# Side-chain swaps in a minibinder against methylmalonyl-CoA mutase

The starting design is a mostly helical, 94-residue minibinder that sits against the large subunit of bacterial methylmalonyl-CoA mutase. Its first and fourth helices cover a helical patch of the target, while two short strands and their connecting loop reach a neighbouring surface.

Target sequence: MERALAELRAAAQEGRNVMPASIACAKAGVTTGEWAQVLREVYGEYRAPTGLAEAHAALPEDVFEPVRRRVEEASRILRRRLKILVGKPGLDGHSNGAEQIAVAARDSSMEVVYEGIRLSPARIANTALEEGVHLVGLSILSGSHLPLVREVLERMRALGIGDVPVVVGGIVPPQDAERLRAMGVAAVYTPKDYRIHEIMSELVDIVLAAHARAA

Starting design: SDLEELLEAYYEDAREIVDYMIEEAGYTPEWVRERASYVAYNILMDNGYDVSEYFTPINLGYLDVDWDSMDEETRELVEMAYAIVYNRAQQAEQ

Structure prediction before any mutation:
Amino acid sequence: MERALAELRAAAQEGRNVMPASIACAKAGVTTGEWAQVLREVYGEYRAPTGLAEAHAALPEDVFEPVRRRVEEASRILRRRLKILVGKPGLDGHSNGAEQIAVAARDSSMEVVYEGIRLSPARIANTALEEGVHLVGLSILSGSHLPLVREVLERMRALGIGDVPVVVGGIVPPQDAERLRAMGVAAVYTPKDYRIHEIMSELVDIVLAAHARAA
Amino acid sequence: SDLEELLEAYYEDAREIVDYMIEEAGYTPEWVRERASYVAYNILMDNGYDVSEYFTPINLGYLDVDWDSMDEETRELVEMAYAIVYNRAQQAEQ
């Protein structure tokens, strides 16, 4: 027991694969709690990187000014305020990404419908119809949510709003981005796309393109 | 044992997801390690463990973890998923 825990600690400290030592711990009768204690001592409890609040606050207000002008011009073309729905389908928990997109859209002079998290595909599609949105933005955490995005698209088509563009943001591998586009998703954004004002400008492009097709 | 069963259940999932993110999706090992709580959260939720009340979004791809509010069983599971993801990402940095 003590030898297995000591090897586990050493492997973790040196960045080696901990699984051989972990299996030895299990065979020596080490509990999950004892195992977790060792790794917590080496890795620490996760805390957000110190600079995240500072990075969020560092976005100059002037980076959104050009986007706001684009949105206001688009709203004149649309003959009403550019309106988007931001949603997070499925049983997924908290999503700071969806809230950040909603805030950025409001800061860009868009009208935003945001009903929170754990929305059903049916709820998302019905809200898009009832609110008359120009675009639906979906936040997903992994590729396991692909069936939920497909269902949103199917329900929107069934409601007669299949021409309203859908975009997806989240942890999306390139392979899943291709699958989403094949389903009819207009754009896919990842956490590497941290220039939110550029994303807002792209949303305007997508909405105006869809509007032109409907004309 | 409980430990061995949990390790067998979660290690392969974590390894597959982390390797996919690095090898196929183009994320760096450092990016994955910094966001190990986000990856662990996804693994747990995908396996049907609703841990959402303990994870607080703070930025795109970053979730803070409220370790102190968890019961013992939940904490052990979250710690295991986090540690396995963290360790796999560290290996990939070498």
């Amino acid at each position: 027991m003590e030898r297995a825990l000591a090897e586990l600690r050493a492997a973790a400290q040196e960045g080696r694969n901990v699984m051989p030592a972990s299996i030895a711990c299990a065979k020596a009768g080490v509990t999950t709690g004892e195992w977790a204690q060792v790794l917590r001592e080496v890795y620490g409890e996760y805390r957000a990187p110190t600079g995240l609040a500072e990075a969020h606050a560092a976005l100059p207000e002037d980076v959104f000014e050009p986007v706001r002008r684009r949105v206001e011009e688009a709203s004149r073309i649309l003959r009403r305020r550019l309106k988007i729905l931001v949603g997070k389908p499925g049983l997924d928990g908290h999503s700071n990404g969806a809230e950040q997109i909603a805030v950025a859209a409001r800061d860009s002079s868009m009208e935003v419908v945001y009903e929170g998290i754990r929305l059903s595909p049916a709820r998302i599609a019905n809200t898009a119809l009832e609110e008359g949105v120009h675009l639906v933005g979906l936040s997903i955490l992994s590729g396991s949510h692909l069936p939920l995005v497909r269902e949103v698209l199917e329900r929107m088509r069934a409601l007669g709003i299949g021409d309203v563009p859908v975009v997806v943001g989240g942890i999306v591998p390139p392979q899943d981005a291709e699958r989403l586009r094949a389903m009819g998703v207009a754009a896919v954004y990842t956490p590497k796309d941290y220039r939110i004002h550029e994303i807002m400008s792209e949303l305007v492009d997508i909405v105006l393109a869809a509007h032109a097709r409907a004309a | 044992s409980d430990l061995e069963e949990l390790l067998e259940a979660y290690y392969e999932d974590a390894r597959e997801i982390v390797d996919y993110m690095i090898e196929e999706a183009g994320y760096t090992p450092e990016w994955v390690r910094e966001r190990a709580s986000y990856v662990a959260y996804n693994i747990l939720m995908d396996n049907g463990y609703d841990v959402s009340e303990y994870f607080t979004p703070i930025n795109l791809g970053y979730l803070d973890v409220d370790w102190d509010s968890m019961d013992e069983e939940t904490r052990e599971l979250v710690e295991m998923a986090y540690a396995i993801v963290y360790n796999r990402a560290q290996q990939a940095e070498q």

All structures and outcomes here are computed predictions, and none comes from an experiment.

## L7→R/D64→E

Binder L7, in the first helix, rests against target M19, S22 and W35, while D64, in the second strand, grazes target A48. Would the binder be predicted to bind better or worse after L7→R/D64→E?

Worse, apparently, and no reliable pose emerges. A charge in a largely hydrophobic site is a plausible cause, but the paired swaps cannot be separated.

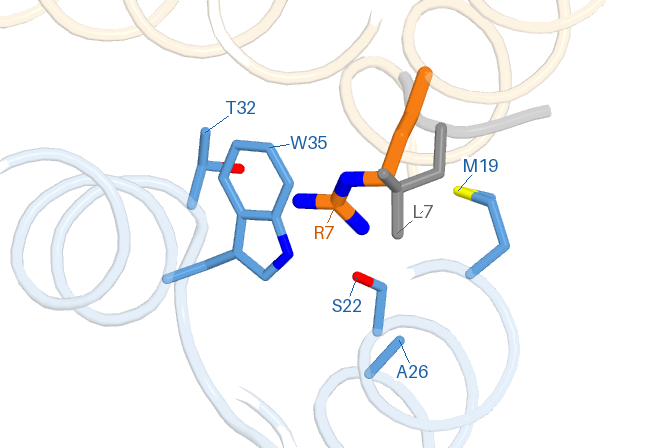
L7→R beside target M19, S22 and W35, with the old side chain gray, the new one orange and target residues blue. Dashes in these pictures mark polar contacts in a single prediction; the text goes by what most predictions agree on, which may be fewer bonds.

## N59→Y

Binder N59, in the first strand, only brushes target L52 and Q100. Does the N59→Y variant lose or gain affinity relative to the baseline?

It gains predicted affinity and becomes the baseline. Y59 makes a backbone hydrogen bond to target Q100. That bond needs no tyrosine, so the ring may help indirectly by settling the strand.

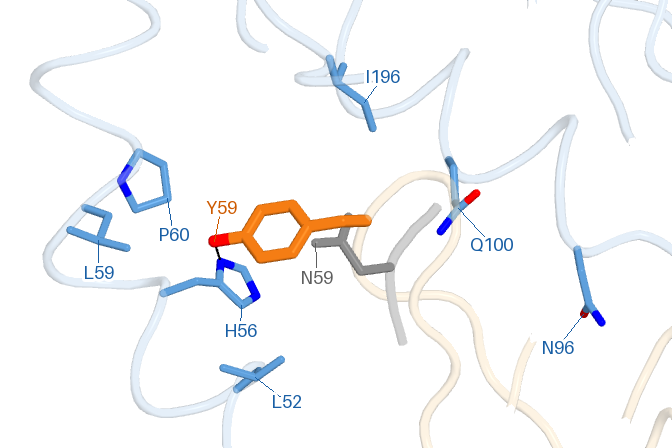
N59→Y among target L52, H56, Q100 and I196.

## N42→E

Binder N42, in the third helix, has no lasting target contact. Does N42→E represent an improvement in binding?

Yes, a predicted improvement, and it is carried forward. E42 lies against target L141, and binder D46 gains a salt bridge to target R118. These gains may outweigh the nearby negative charge of target E99 and a lost hydrogen bond from binder Q90 to target Y43.

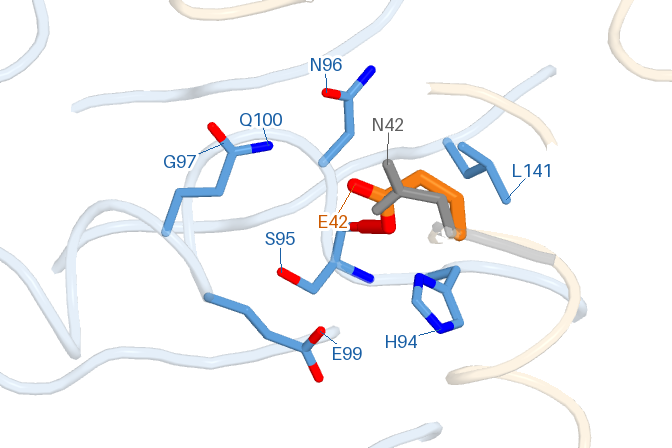
N42→E near target S95, N96, E99 and L141.

## Y59→F/A83→I

Binder Y59 now contacts target L52, D193, Y194 and R195. In the binder's fourth helix, A83 nestles against target W35, L39 and Y43. Is Y59→F/A83→I likely to harm binding?

Yes, it is predicted to be very harmful, and the binder's placement becomes uncertain. Branched isoleucine may crowd the alanine site, though the missing tyrosine hydroxyl could also matter.

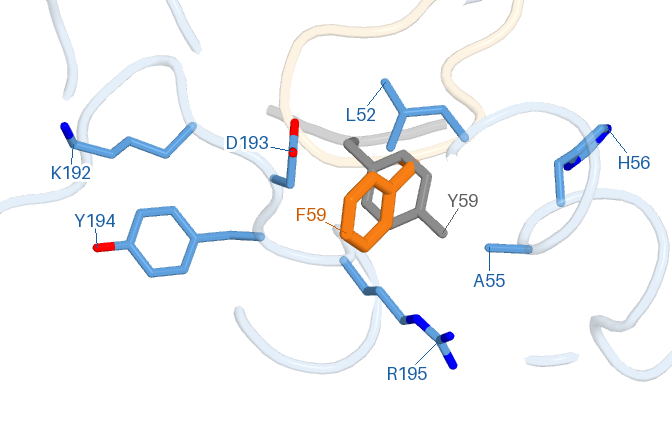
Y59→F with target L52, D193, Y194 and R195.

## N87→S/Q94→Y

Binder N87, in the fourth helix, hydrogen-bonds to target Y43 and the backbone of R16 and V18. The binder's terminal Q94 skims target E14 and G15. What should N87→S/Q94→Y do to binding strength, if anything?

It is expected to weaken it greatly. S87 keeps only the bond to target Y43, Y94 meets target G15, and binder D46 loses its salt bridge. Serine may be too short to span the site, although its effect is not isolated.

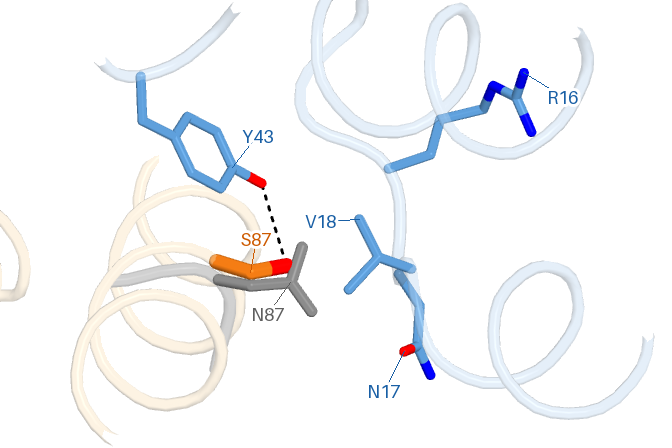
N87→S beside target R16, N17, V18 and Y43.

## L7→I/P57→Q

Binder L7 sits against target M19, S22 and W35, and P57, in the first strand, against target Q100 and I196. Does L7→I/P57→Q leave binding intact?

No, it severely impairs predicted binding, leaving no dependable pose. Isoleucine branches closer to the backbone than leucine, and glutamine lacks proline's rigidity. Either difference could spoil the fit.

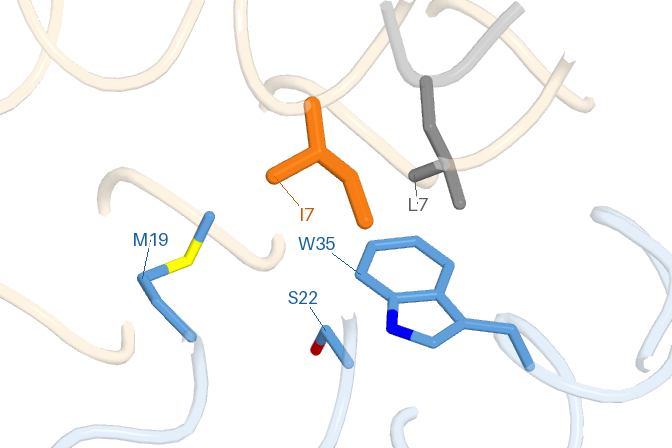
L7→I against target M19, S22 and W35.

## Y27→P/L60→Q

Binder loop residue Y27 hydrogen-bonds to the backbone of target P191. L60, between the binder's strands, fits among target Y189, T190, P191, I196 and I199. Would predicted binding be better or worse after Y27→P/L60→Q?

Far worse, apparently. The binder shifts, P27 holds no steady contact, and Q60 only grazes the leucine's site. Losing the tyrosine's bond and putting a polar amide in a hydrophobic spot may both contribute.

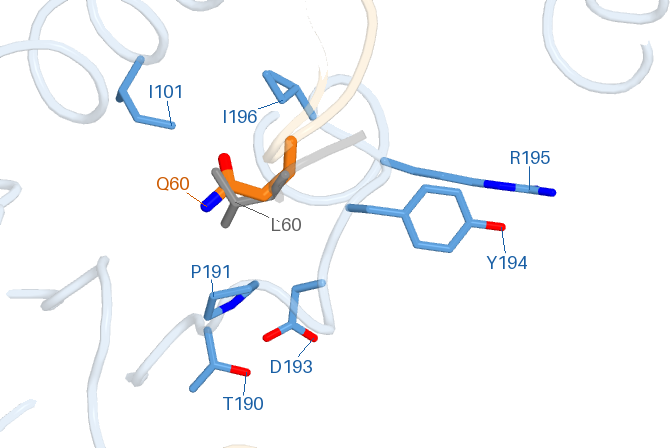
L60→Q among target T190, P191, Y194 and I196.

## Y20→F/D64→E

Binder Y20, in the first helix, touches target S142, G143, I171 and P173, while D64 now has no steady partner. Does Y20→F/D64→E lose or gain affinity?

It gains modelled affinity, and both swaps join the baseline. F20 retains target S142, I171 and P173, and E64 brushes target H56. Binder Y11 and Y62 gain hydrogen bonds to target N17 and the A48 backbone, respectively, although binder D46 loses its salt bridge. A ring without a hydroxyl may suit the nonpolar I171 and P173, but neither swap can take sole credit.

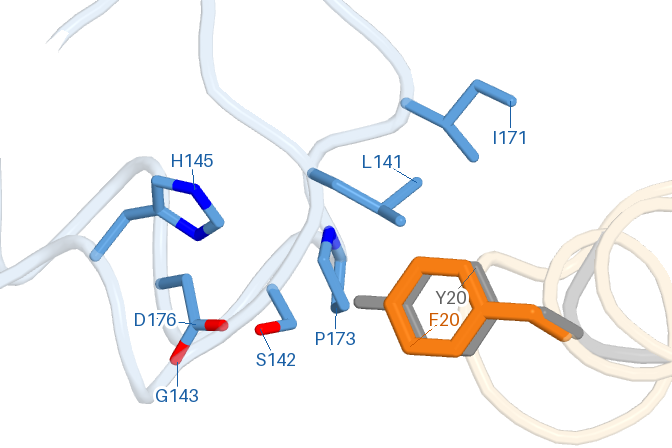
Y20→F beside target S142, G143, I171 and P173.

## N87→Y

Binder N87 still links target Y43 to the backbone of R16 and V18. Does N87→Y improve binding?

No, it is a predicted regression. Y87 leans on target V18 and Y43 but makes none of the asparagine's hydrogen bonds. Ring packing seems a poor substitute for them.

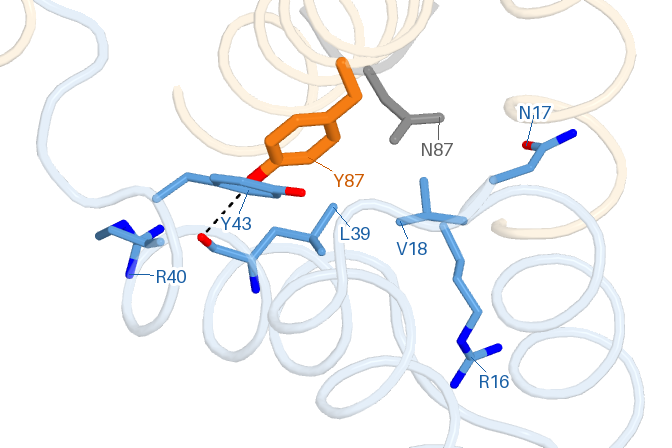
N87→Y with target R16, V18 and Y43.

## A83→R

Binder A83 tucks its methyl group against target W35, L39 and Y43. Is A83→R likely to be harmful?

Yes, the computed loss in binding is large. Of those partners, R83 keeps only L39. As with the isoleucine variant, the result suggests a snug hydrophobic site with little spare room.

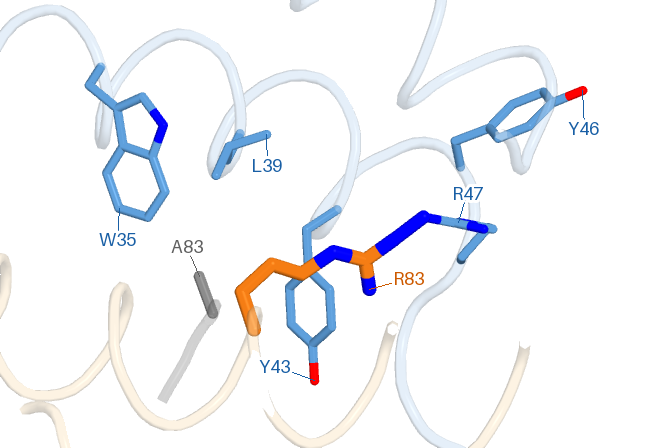
A83→R beside target W35, L39 and Y43.

## F20→W/Y62→V

Binder F20 covers target S142, I171 and P173. Y62, in the second strand, touches target A48 and L52 and bonds to the A48 backbone. What would you expect F20→W/Y62→V to do to binding?

It probably weakens it, by a wide margin in the prediction. W20 contacts target S142 and G143 but loses I171 and P173, while V62 keeps only target L52. Tryptophan may be too bulky, valine too short, or both.

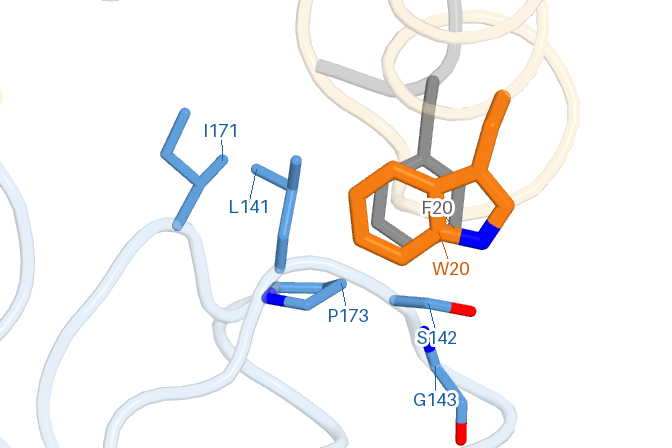
F20→W near target S142, G143, I171 and P173.

## N87→M

The amide of binder N87 can both donate and accept hydrogen bonds, and it engages target R16, V18 and Y43. Does binding survive N87→M intact?

No, predicted binding is badly impaired, and the binder cannot be placed with confidence. Methionine cannot reproduce the amide's bonding. Together with serine and tyrosine, it points to a need for asparagine's particular reach and polarity.

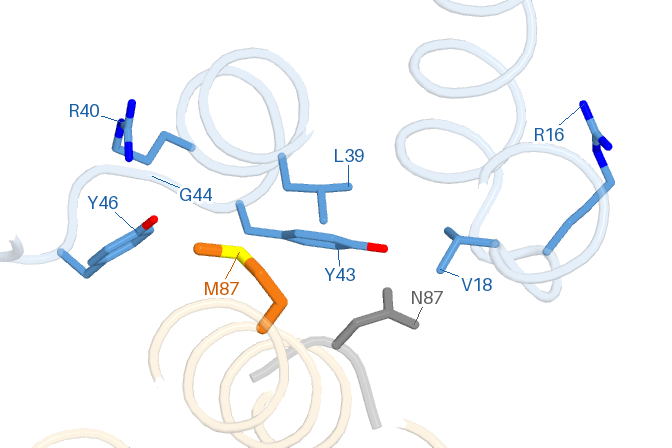
N87→M among target R16, V18, L39 and Y43.

## F20→M

The ring of binder F20 lies across target S142, I171 and P173. Would the binder do better or worse after F20→M?

Worse, according to the prediction. M20 keeps target I171 and P173 but loses S142, and binder G61 loses its backbone hydrogen bond with target K192. A flexible chain may fill this patch less well than a flat ring.

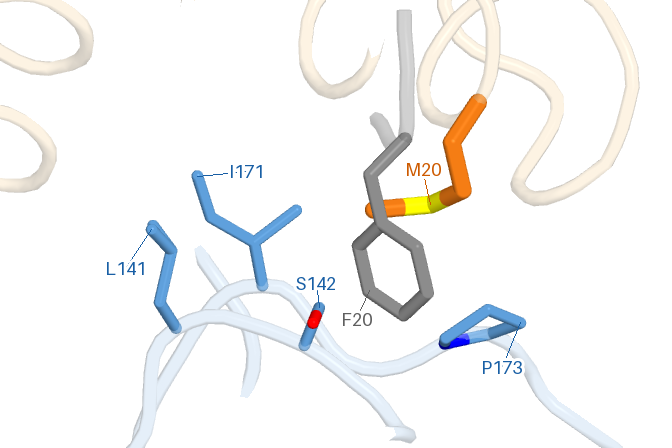
F20→M beside target L141, S142, I171 and P173.

## A25→Q

Binder A25, in the first helix, makes only glancing contact with target I171, P173 and P174. Does A25→Q lose or gain affinity?

It loses a great deal of predicted affinity. The binder moves, Q25 finds no steady partner, and binder F20 leaves target I171 and P173. Alanine's small size probably lets this helix approach closely.

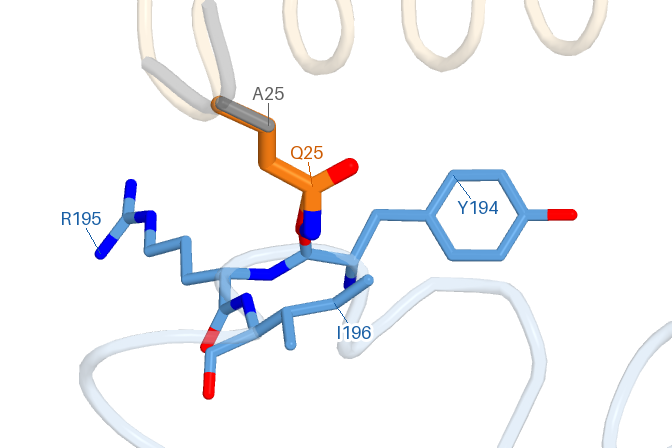
A25→Q with target Y194, R195 and I196, the old binder laid onto the new pose.

## E8→S

Binder E8, in the first helix, rests on target I23. Is E8→S an improvement in binding?

No, it is a large computed regression. S8 has no steady contact, and binder Y38 and M80 lose target I171 and T32, respectively. Glutamate's methylene groups may supply packing that serine cannot, though the contacts hardly explain so large a drop.

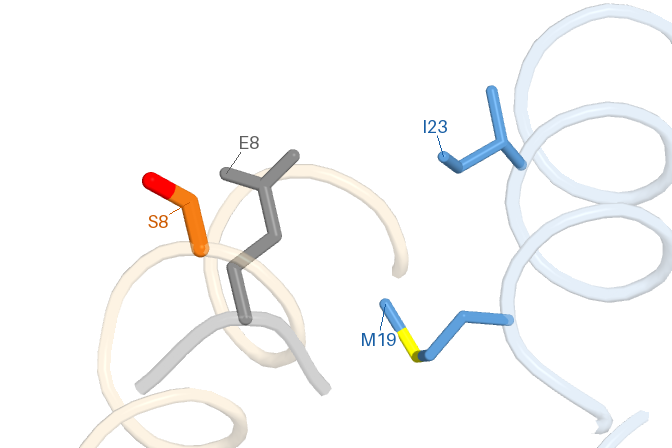
E8→S near target M19 and I23.

## E79→Y

Binder E79, in the fourth helix, forms a salt bridge with target R40. Is E79→Y likely to hurt binding?

No, it is predicted to be about neutral, and the baseline keeps E79. Y79 lies against target A36, L39 and R40 and hydrogen-bonds to the R40 backbone. These contacts may roughly repay the lost salt bridge.

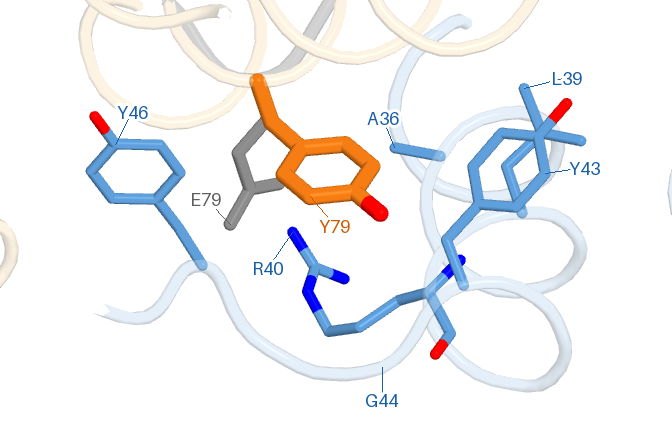
E79→Y beside target A36, L39 and R40.

## What this target wants from a binder

The best design carries Y20→F/N42→E/N59→Y/D64→E. It ranks far above the start, and its interface is predicted with confidence.

Final design: SDLEELLEAYYEDAREIVDFMIEEAGYTPEWVRERASYVAYEILMDNGYDVSEYFTPIYLGYLEVDWDSMDEETRELVEMAYAIVYNRAQQAEQ

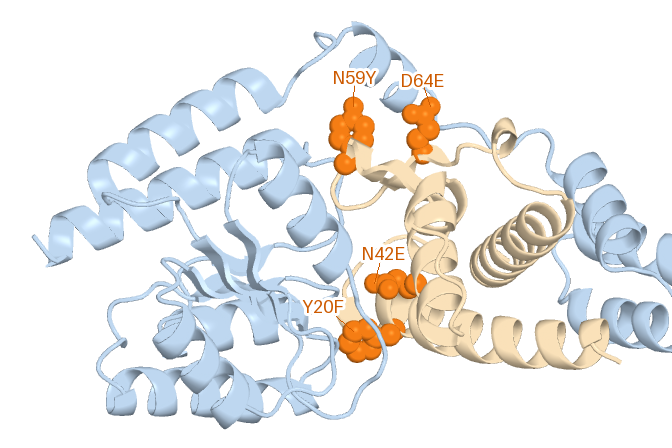
The final complex, with the target pale blue, the binder pale orange and side chains that differ from the start as orange spheres.

On the helical patch around target W35 and Y43, the predictions favor a small alanine at binder position 83 and a hydrogen-bonding asparagine at 87. They prefer glutamate to serine at 8, while 79 accepts either a salt-bridging glutamate or a packing tyrosine.

Near target I171 and P173, they favor phenylalanine at binder position 20 and alanine at 25. Elsewhere, tyrosine at 59 and glutamate at 42 each help as single swaps, and in the final model E42 hydrogen-bonds to target S95 and the N96 backbone. Binder L7, Y27, P57, L60 and Y62 also appear to carry the interface through nonpolar and aromatic packing, though that evidence comes from paired swaps, as does the case for E64.

The predictions argue against enlarging the close-fitting alanines, replacing the amide at 87, trading the ring at 20 for a flexible chain and, less certainly, putting polar groups in place of the interface leucines.